Researcher: The target is a DUF3553 domain-containing protein from a Chloroflexota bacterium, possibly just one domain of it: MTKYIWRVKTRLPERYLTPCKVLARGKMNTCLVEFEDGYQVTTSRNYVMKWETMQRKLAKRSLKKSDISKNSNA

The starting binder is a nanobody: QVQLVESGGGSVQAGGSLRLSCAASGQTFNILSAGWFRQAPGKEREGVAALSGSGTSTYYADSVKGRFTVSLDNAKNTVYLQMNSLKPEDTALYYCAALIRLLTPGKLTPPRYYWGQGTQVTVSA

Numbering each chain sequentially, how does it sit?

Modeller: The binder's CDR2 lies against the target's Pro19 and Trp51, with Ser52, Ser54, Thr56 and Ser57 hydrogen bonding to target Glu36. CDR3 covers the target's Glu14, Tyr16, Leu17 and Leu58, while the framework meets the helix around target Gln55 and the tail around Ser69. All structures and changes in binding here are computed, not measured.

Researcher: Binder Ser33, in CDR1, grazes target Trp51. How does serine 33 to leucine affect recognition?

Modeller: Predicted recognition improves, and this becomes the parent sequence. Leucine packs against target Pro19 and Trp51, probably covering a nonpolar patch that serine is too small to fill.

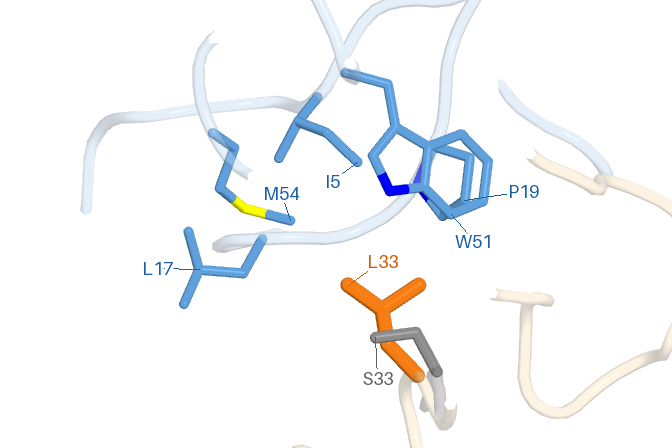
Serine 33 to leucine, with the old side chain gray, the new one orange, and target residues including Pro19 and Trp51 blue. These views use one predicted model apiece and draw its polar contacts as dashes; the text goes by what most predictions agree on, which may be fewer bonds.

Researcher: Binder Arg112, in CDR3, has no lasting target contact. Arginine 112 to glutamate: keep, cut or indifferent?

Modeller: Cut; predicted binding worsens. Glutamate forms a salt bridge with target Lys70, but binder Trp115 loses its backbone hydrogen bond to target Asp67, and binder Ser57 leaves target Pro19. Those losses may outweigh the new pairing.

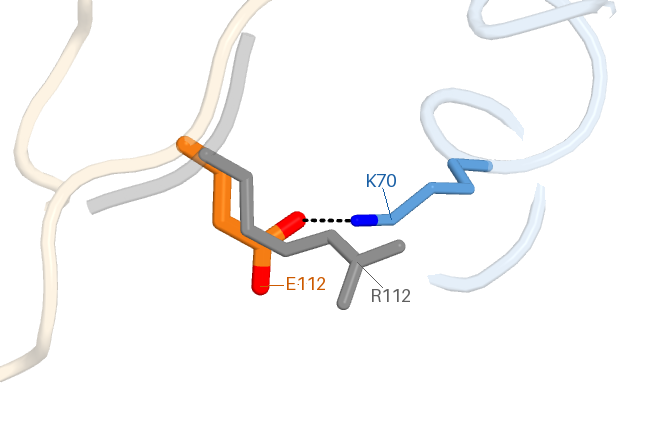
Arginine 112 to glutamate, with target Lys70.

Researcher: In CDR2, Ala50 rests on target Trp51 and Thr56 hydrogen bonds to target Glu36. Would alanine 50 to isoleucine with threonine 56 to phenylalanine hold more firmly?

Modeller: No, less firmly, by prediction. Isoleucine still meets Trp51, but phenylalanine only brushes Glu36. An aromatic ring may be a poor partner for that carboxylate, though either edit could be responsible.

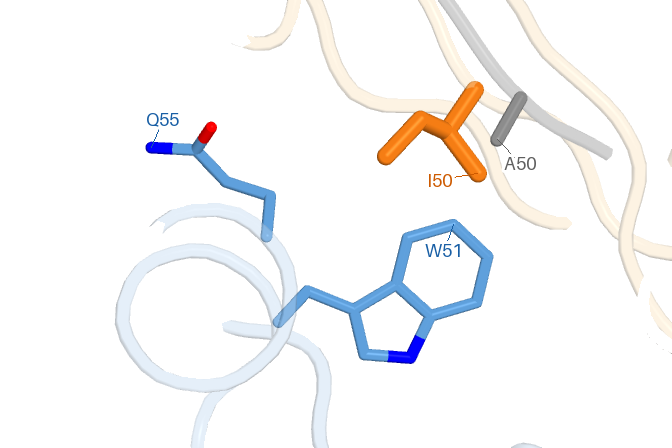
Alanine 50 to isoleucine, with target Trp51 and Gln55.

Researcher: Binder Tyr113, in CDR3, leans on target Leu58. What does tyrosine 113 to phenylalanine do to recognition?

Modeller: Predicted recognition suffers badly. The ring still meets Leu58, while binder Ala50 loses target Trp51. The hydroxyl seems to matter, but the contacts don't show why.

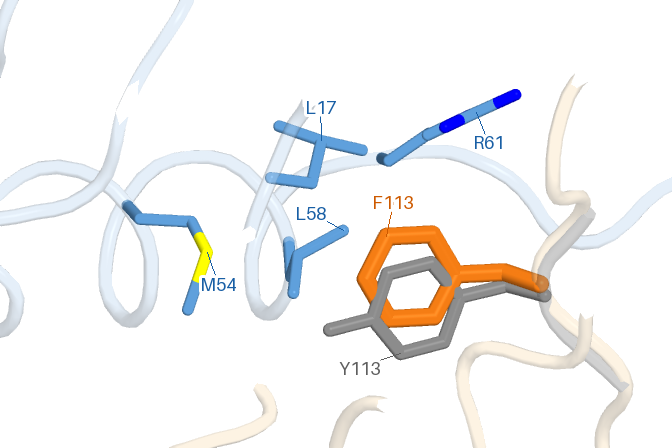
Tyrosine 113 to phenylalanine, with target Leu17, Met54, Leu58 and Arg61.

Researcher: What is your call on threonine 56 to arginine alone, where the binder's threonine hydrogen bonds to target Glu36?

Modeller: Keep; predicted binding improves, and the parent sequence now carries Leu33 and Arg56. Arginine lies against Glu36. No salt bridge appears, but positive charge plausibly suits the target's acidic Glu36 and Asp37.

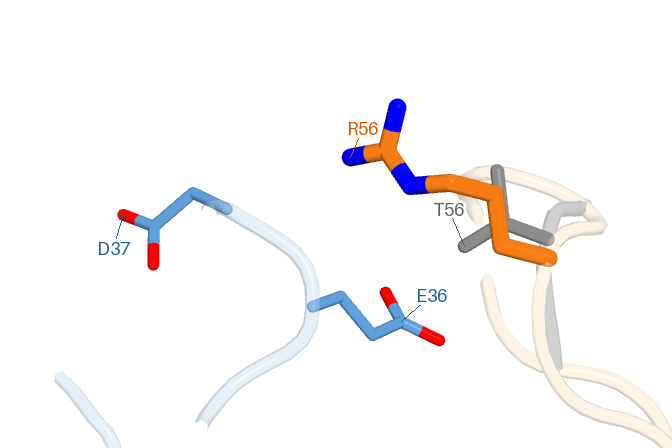
Threonine 56 to arginine, with target Glu36 and Asp37.

Researcher: Binder Ser52 touches target Pro19 and hydrogen bonds to Glu36, while binder Tyr113 meets target Leu58. Would serine 52 to lysine with tyrosine 113 to aspartate tighten the hold?

Modeller: No, the predicted hold is far weaker, and the complex has no reliable arrangement. Lysine may crowd a snug site, and aspartate puts charge beside a leucine, but their effects can't be separated.

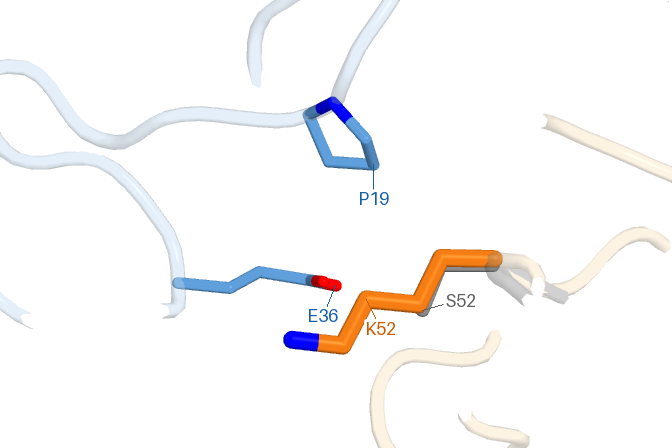
Serine 52 to lysine, with the variant laid onto the earlier design's pose beside target Pro19 and Glu36.

Researcher: Binder Leu32, in CDR1, skims target Tyr16. Does leucine 32 to isoleucine change recognition?

Modeller: Predicted recognition looks essentially the same, so the parent sequence stands. Isoleucine packs against target Thr18, and binder Arg112 gains a hydrogen bond to the backbone of target Ser66. This marginal position seems to tolerate either shape.

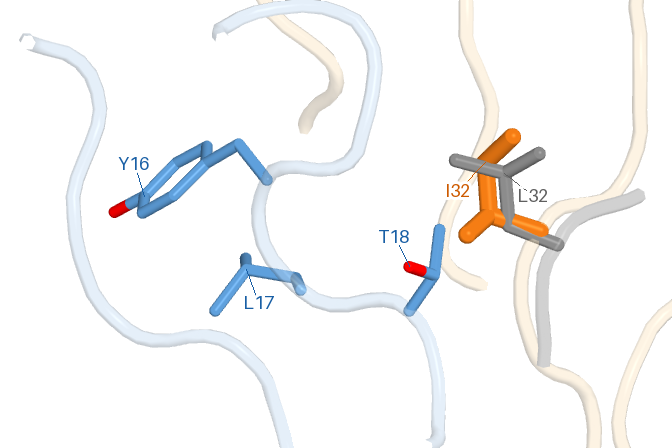
Leucine 32 to isoleucine, with target Tyr16, Leu17 and Thr18.

Researcher: Binder Pro111, in CDR3, sits against target Tyr16. Keep or cut proline 111 to valine?

Modeller: Cut; computed binding worsens. Valine retains Tyr16, but binder Arg101 loses its hydrogen bond to the backbone of target Glu14. Proline's rigidity may hold the loop in shape.

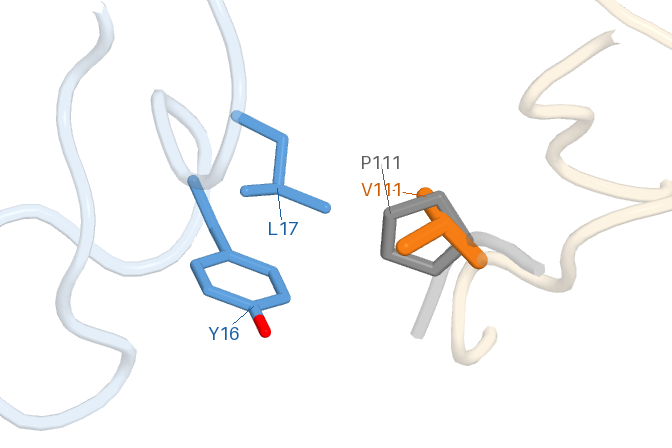
Proline 111 to valine, with target Tyr16 and Leu17.

Researcher: Binder Leu51, in CDR2, hardly reaches target Trp51, and binder Tyr113 contacts target Leu58. Would leucine 51 to isoleucine with tyrosine 113 to phenylalanine grip more firmly?

Modeller: No, the prediction is much weaker. Isoleucine makes no stable contact, phenylalanine touches target Leu17 and Leu58, and binder Phe37 loses target Gln55. The phenylalanine edit alone is already very costly, so it may account for this.

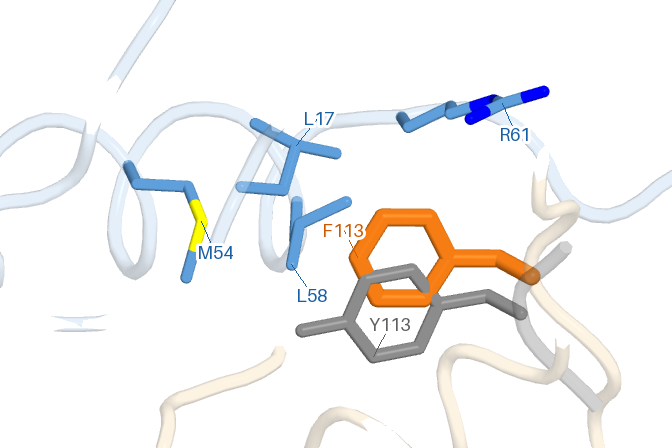
Tyrosine 113 to phenylalanine, with target Leu17, Met54, Leu58 and Arg61.

Researcher: Binder Tyr59, in CDR2, spans target Trp51, Glu52 and Gln55. How does recognition respond to tyrosine 59 to alanine?

Modeller: It drops sharply in the prediction. Alanine scarcely reaches Trp51, and binder Phe37, Arg56 and Ser57 each lose a contact. Despite gains elsewhere, a methyl group apparently cannot replace a broad ring against this helix.

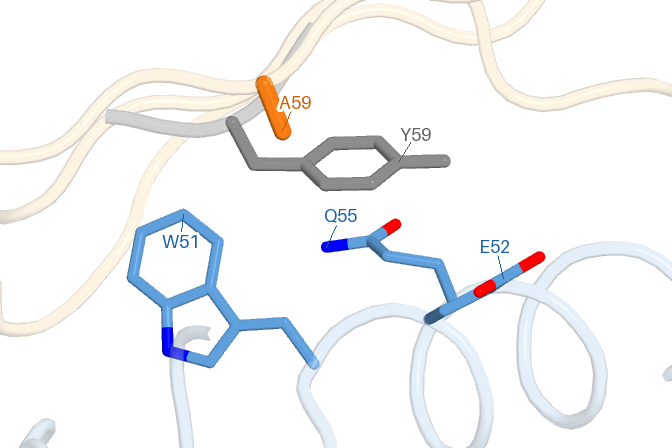
Tyrosine 59 to alanine, with target Trp51, Glu52 and Gln55.

Researcher: Binder Arg56 lies on target Glu36, while binder Arg112 has no regular partner. Your call on arginine 56 to glutamate with arginine 112 to glutamate?

Modeller: Cut; predicted binding is far worse. Neither glutamate settles against the target. Repulsion between binder Glu56 and the target's acidic loop is plausible, although the edit at 112 also hurts alone.

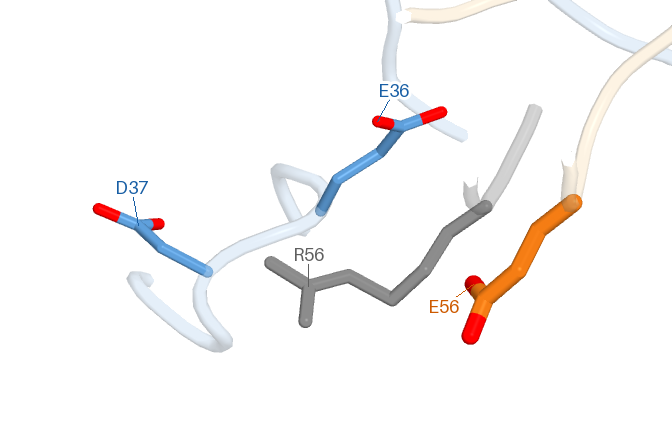
Arginine 56 to glutamate, with target Glu36 and Asp37.

Researcher: Binder Ser57 nestles among target Lys3, Pro19 and Trp51, hydrogen bonding to Glu36 through both side chain and backbone. Would serine 57 to lysine hold more firmly?

Modeller: No, far less firmly in the model, which finds no dependable placement for the binder. Lysine is probably too long for this niche, and could be repelled by target Lys3.

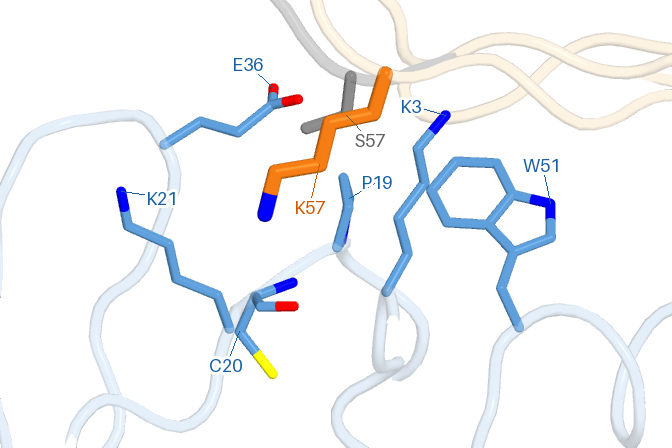
Serine 57 to lysine, with target Lys3, Pro19, Glu36 and Trp51.

Researcher: What happens to recognition with arginine 112 to asparagine, at that binder position with no consistent contact?

Modeller: Predicted recognition suffers. Asparagine finds no partner either, and binder Ser57 loses its backbone hydrogen bond to target Glu36. Since both acidic and neutral replacements hurt, arginine may contribute indirectly, through charge or loop shape.

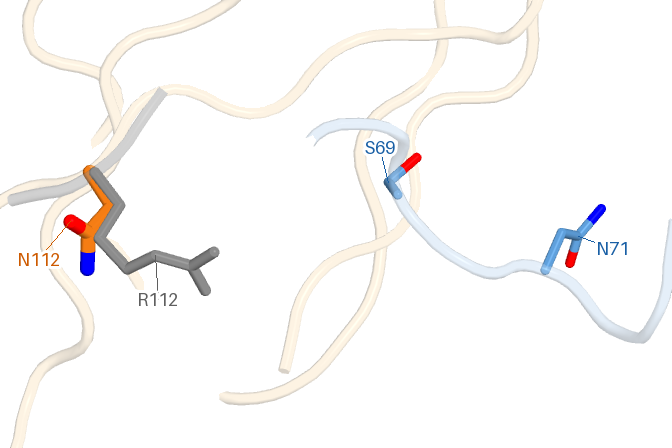
Arginine 112 to asparagine, with target Ser69 and Asn71.

Researcher: Binder Tyr114, in CDR3, also lacks a stable target contact. Keep or cut tyrosine 114 to proline?

Modeller: Cut; modelled binding is much worse. Proline makes no lasting contact, and the binder's framework loosens: Phe37 loses target Gln55, Arg45 its hydrogen bond to target Ala59, and Trp115 its contact with target Leu63. Proline likely distorts the backbone leading into Trp115.

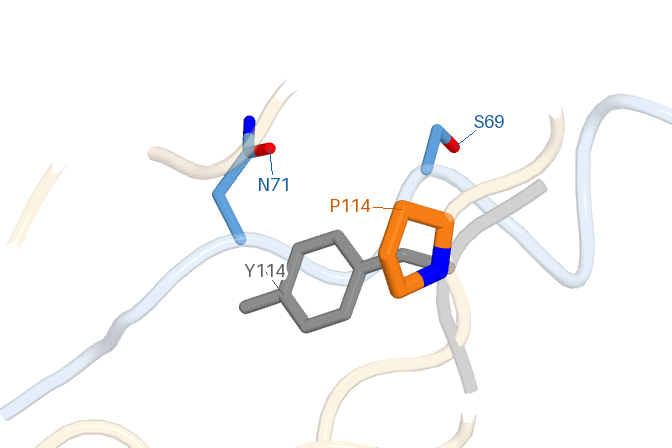
Tyrosine 114 to proline, with target Ser69 and Asn71.

Researcher: Would serine 57 to aspartate strengthen the hold, where the binder's serine bonds to target Glu36 amid Lys3, Pro19 and Trp51?

Modeller: No, the expected hold is far weaker. Aspartate still touches Lys3 and Trp51, but puts negative charge beside Glu36 in place of the hydrogen bonds. With lysine also costly, the site seems to need something small and neutral.

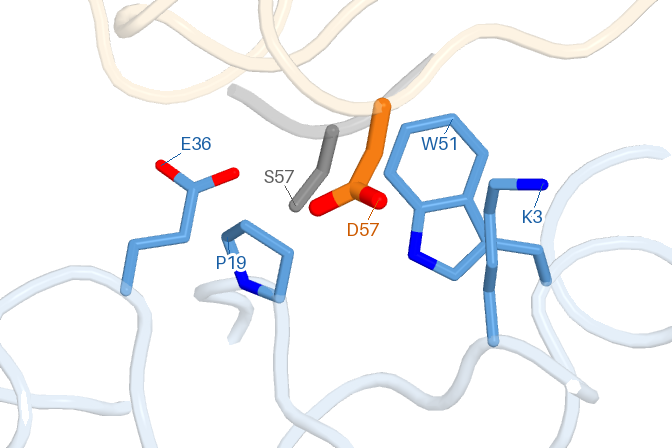
Serine 57 to aspartate, with target Lys3, Pro19, Glu36 and Trp51.

Researcher: Binder Leu33 covers target Pro19 and Trp51, and Leu108 in CDR3 covers target Pro13 and Glu14. How do leucine 33 to tryptophan and leucine 108 to tryptophan together affect recognition?

Modeller: Predicted recognition suffers greatly. Binder Trp33 adds target Ile5 and a hydrogen bond to the Leu17 backbone, and binder Trp108 adds target Tyr16. Yet the binder's Ser57, Tyr59 and Arg101 lose their respective contacts with target Trp51, Gln55 and Glu14. One or both rings may push their neighbours away.

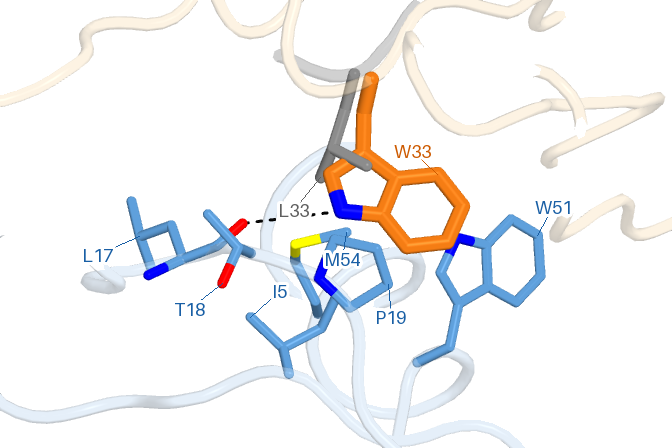
Leucine 33 to tryptophan, with target Ile5, Leu17, Pro19 and Trp51.

Researcher: In CDR3, Leu99 touches target Leu17 and Pro110 has no settled contact. Your call on leucine 99 to alanine with proline 110 to leucine?

Modeller: Keep both; predicted binding improves. Alanine retains Leu17, and binder Leu110 reaches target Lys9. Binder Pro111 and Tyr113 now also meet Leu17, and binder Leu33 gains target Ile5. The smaller residue may let the loop settle closer while leucine adds surface, but neither edit can be credited alone.

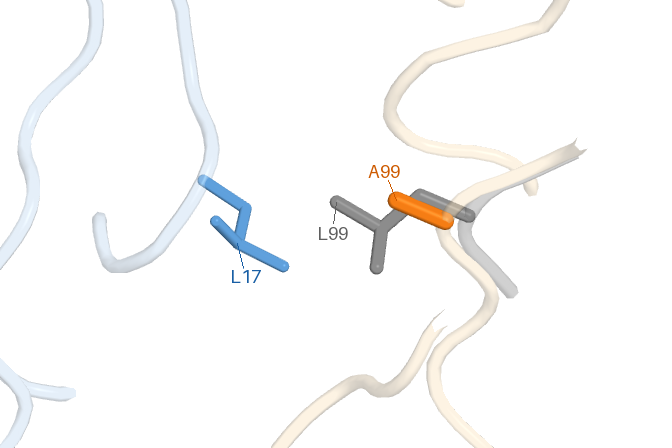
Leucine 99 to alanine, with target Leu17.

Researcher: Which design is best overall?

Modeller: The one carrying Leu33, Arg56, Ala99 and Leu110. Its interface is modelled with confidence, and its predicted binding is far better than the start's: QVQLVESGGGSVQAGGSLRLSCAASGQTFNILLAGWFRQAPGKEREGVAALSGSGRSTYYADSVKGRFTVSLDNAKNTVYLQMNSLKPEDTALYYCAAAIRLLTPGKLTLPRYYWGQGTQVTVSA

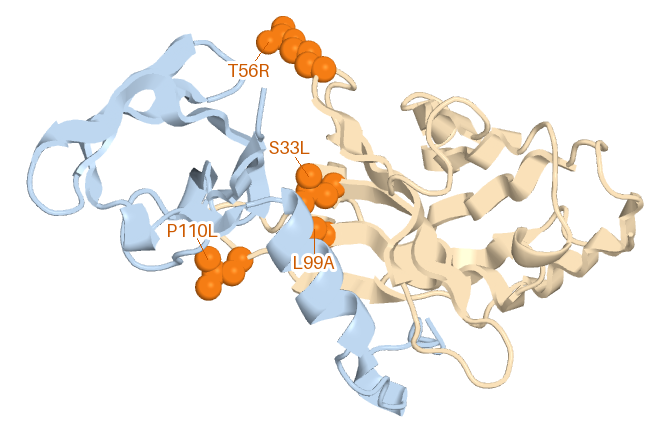
The whole final complex, with the target pale blue, the binder pale orange, and side chains that differ from the start as orange spheres.

Researcher: What does this target want from a binder?

Modeller: The predictions favor a medium nonpolar side chain at binder position 33, against target Pro19 and Trp51. Around target Glu36, they favor small hydrogen bonding residues, especially serine at binder 57, with arginine at 56. The target's helix suits tyrosines at binder 59 and 113, supported by framework Phe37, Arg45 and Trp115. In CDR3, they favor Ala99 and Leu110 as a pair, while retaining Pro111 and Arg112.

They argue against negative charge near target Glu36, lysine at binder 57, proline at 114, and tryptophans at 33 and 108 together. A new contact often brings no predicted benefit when established ones are lost.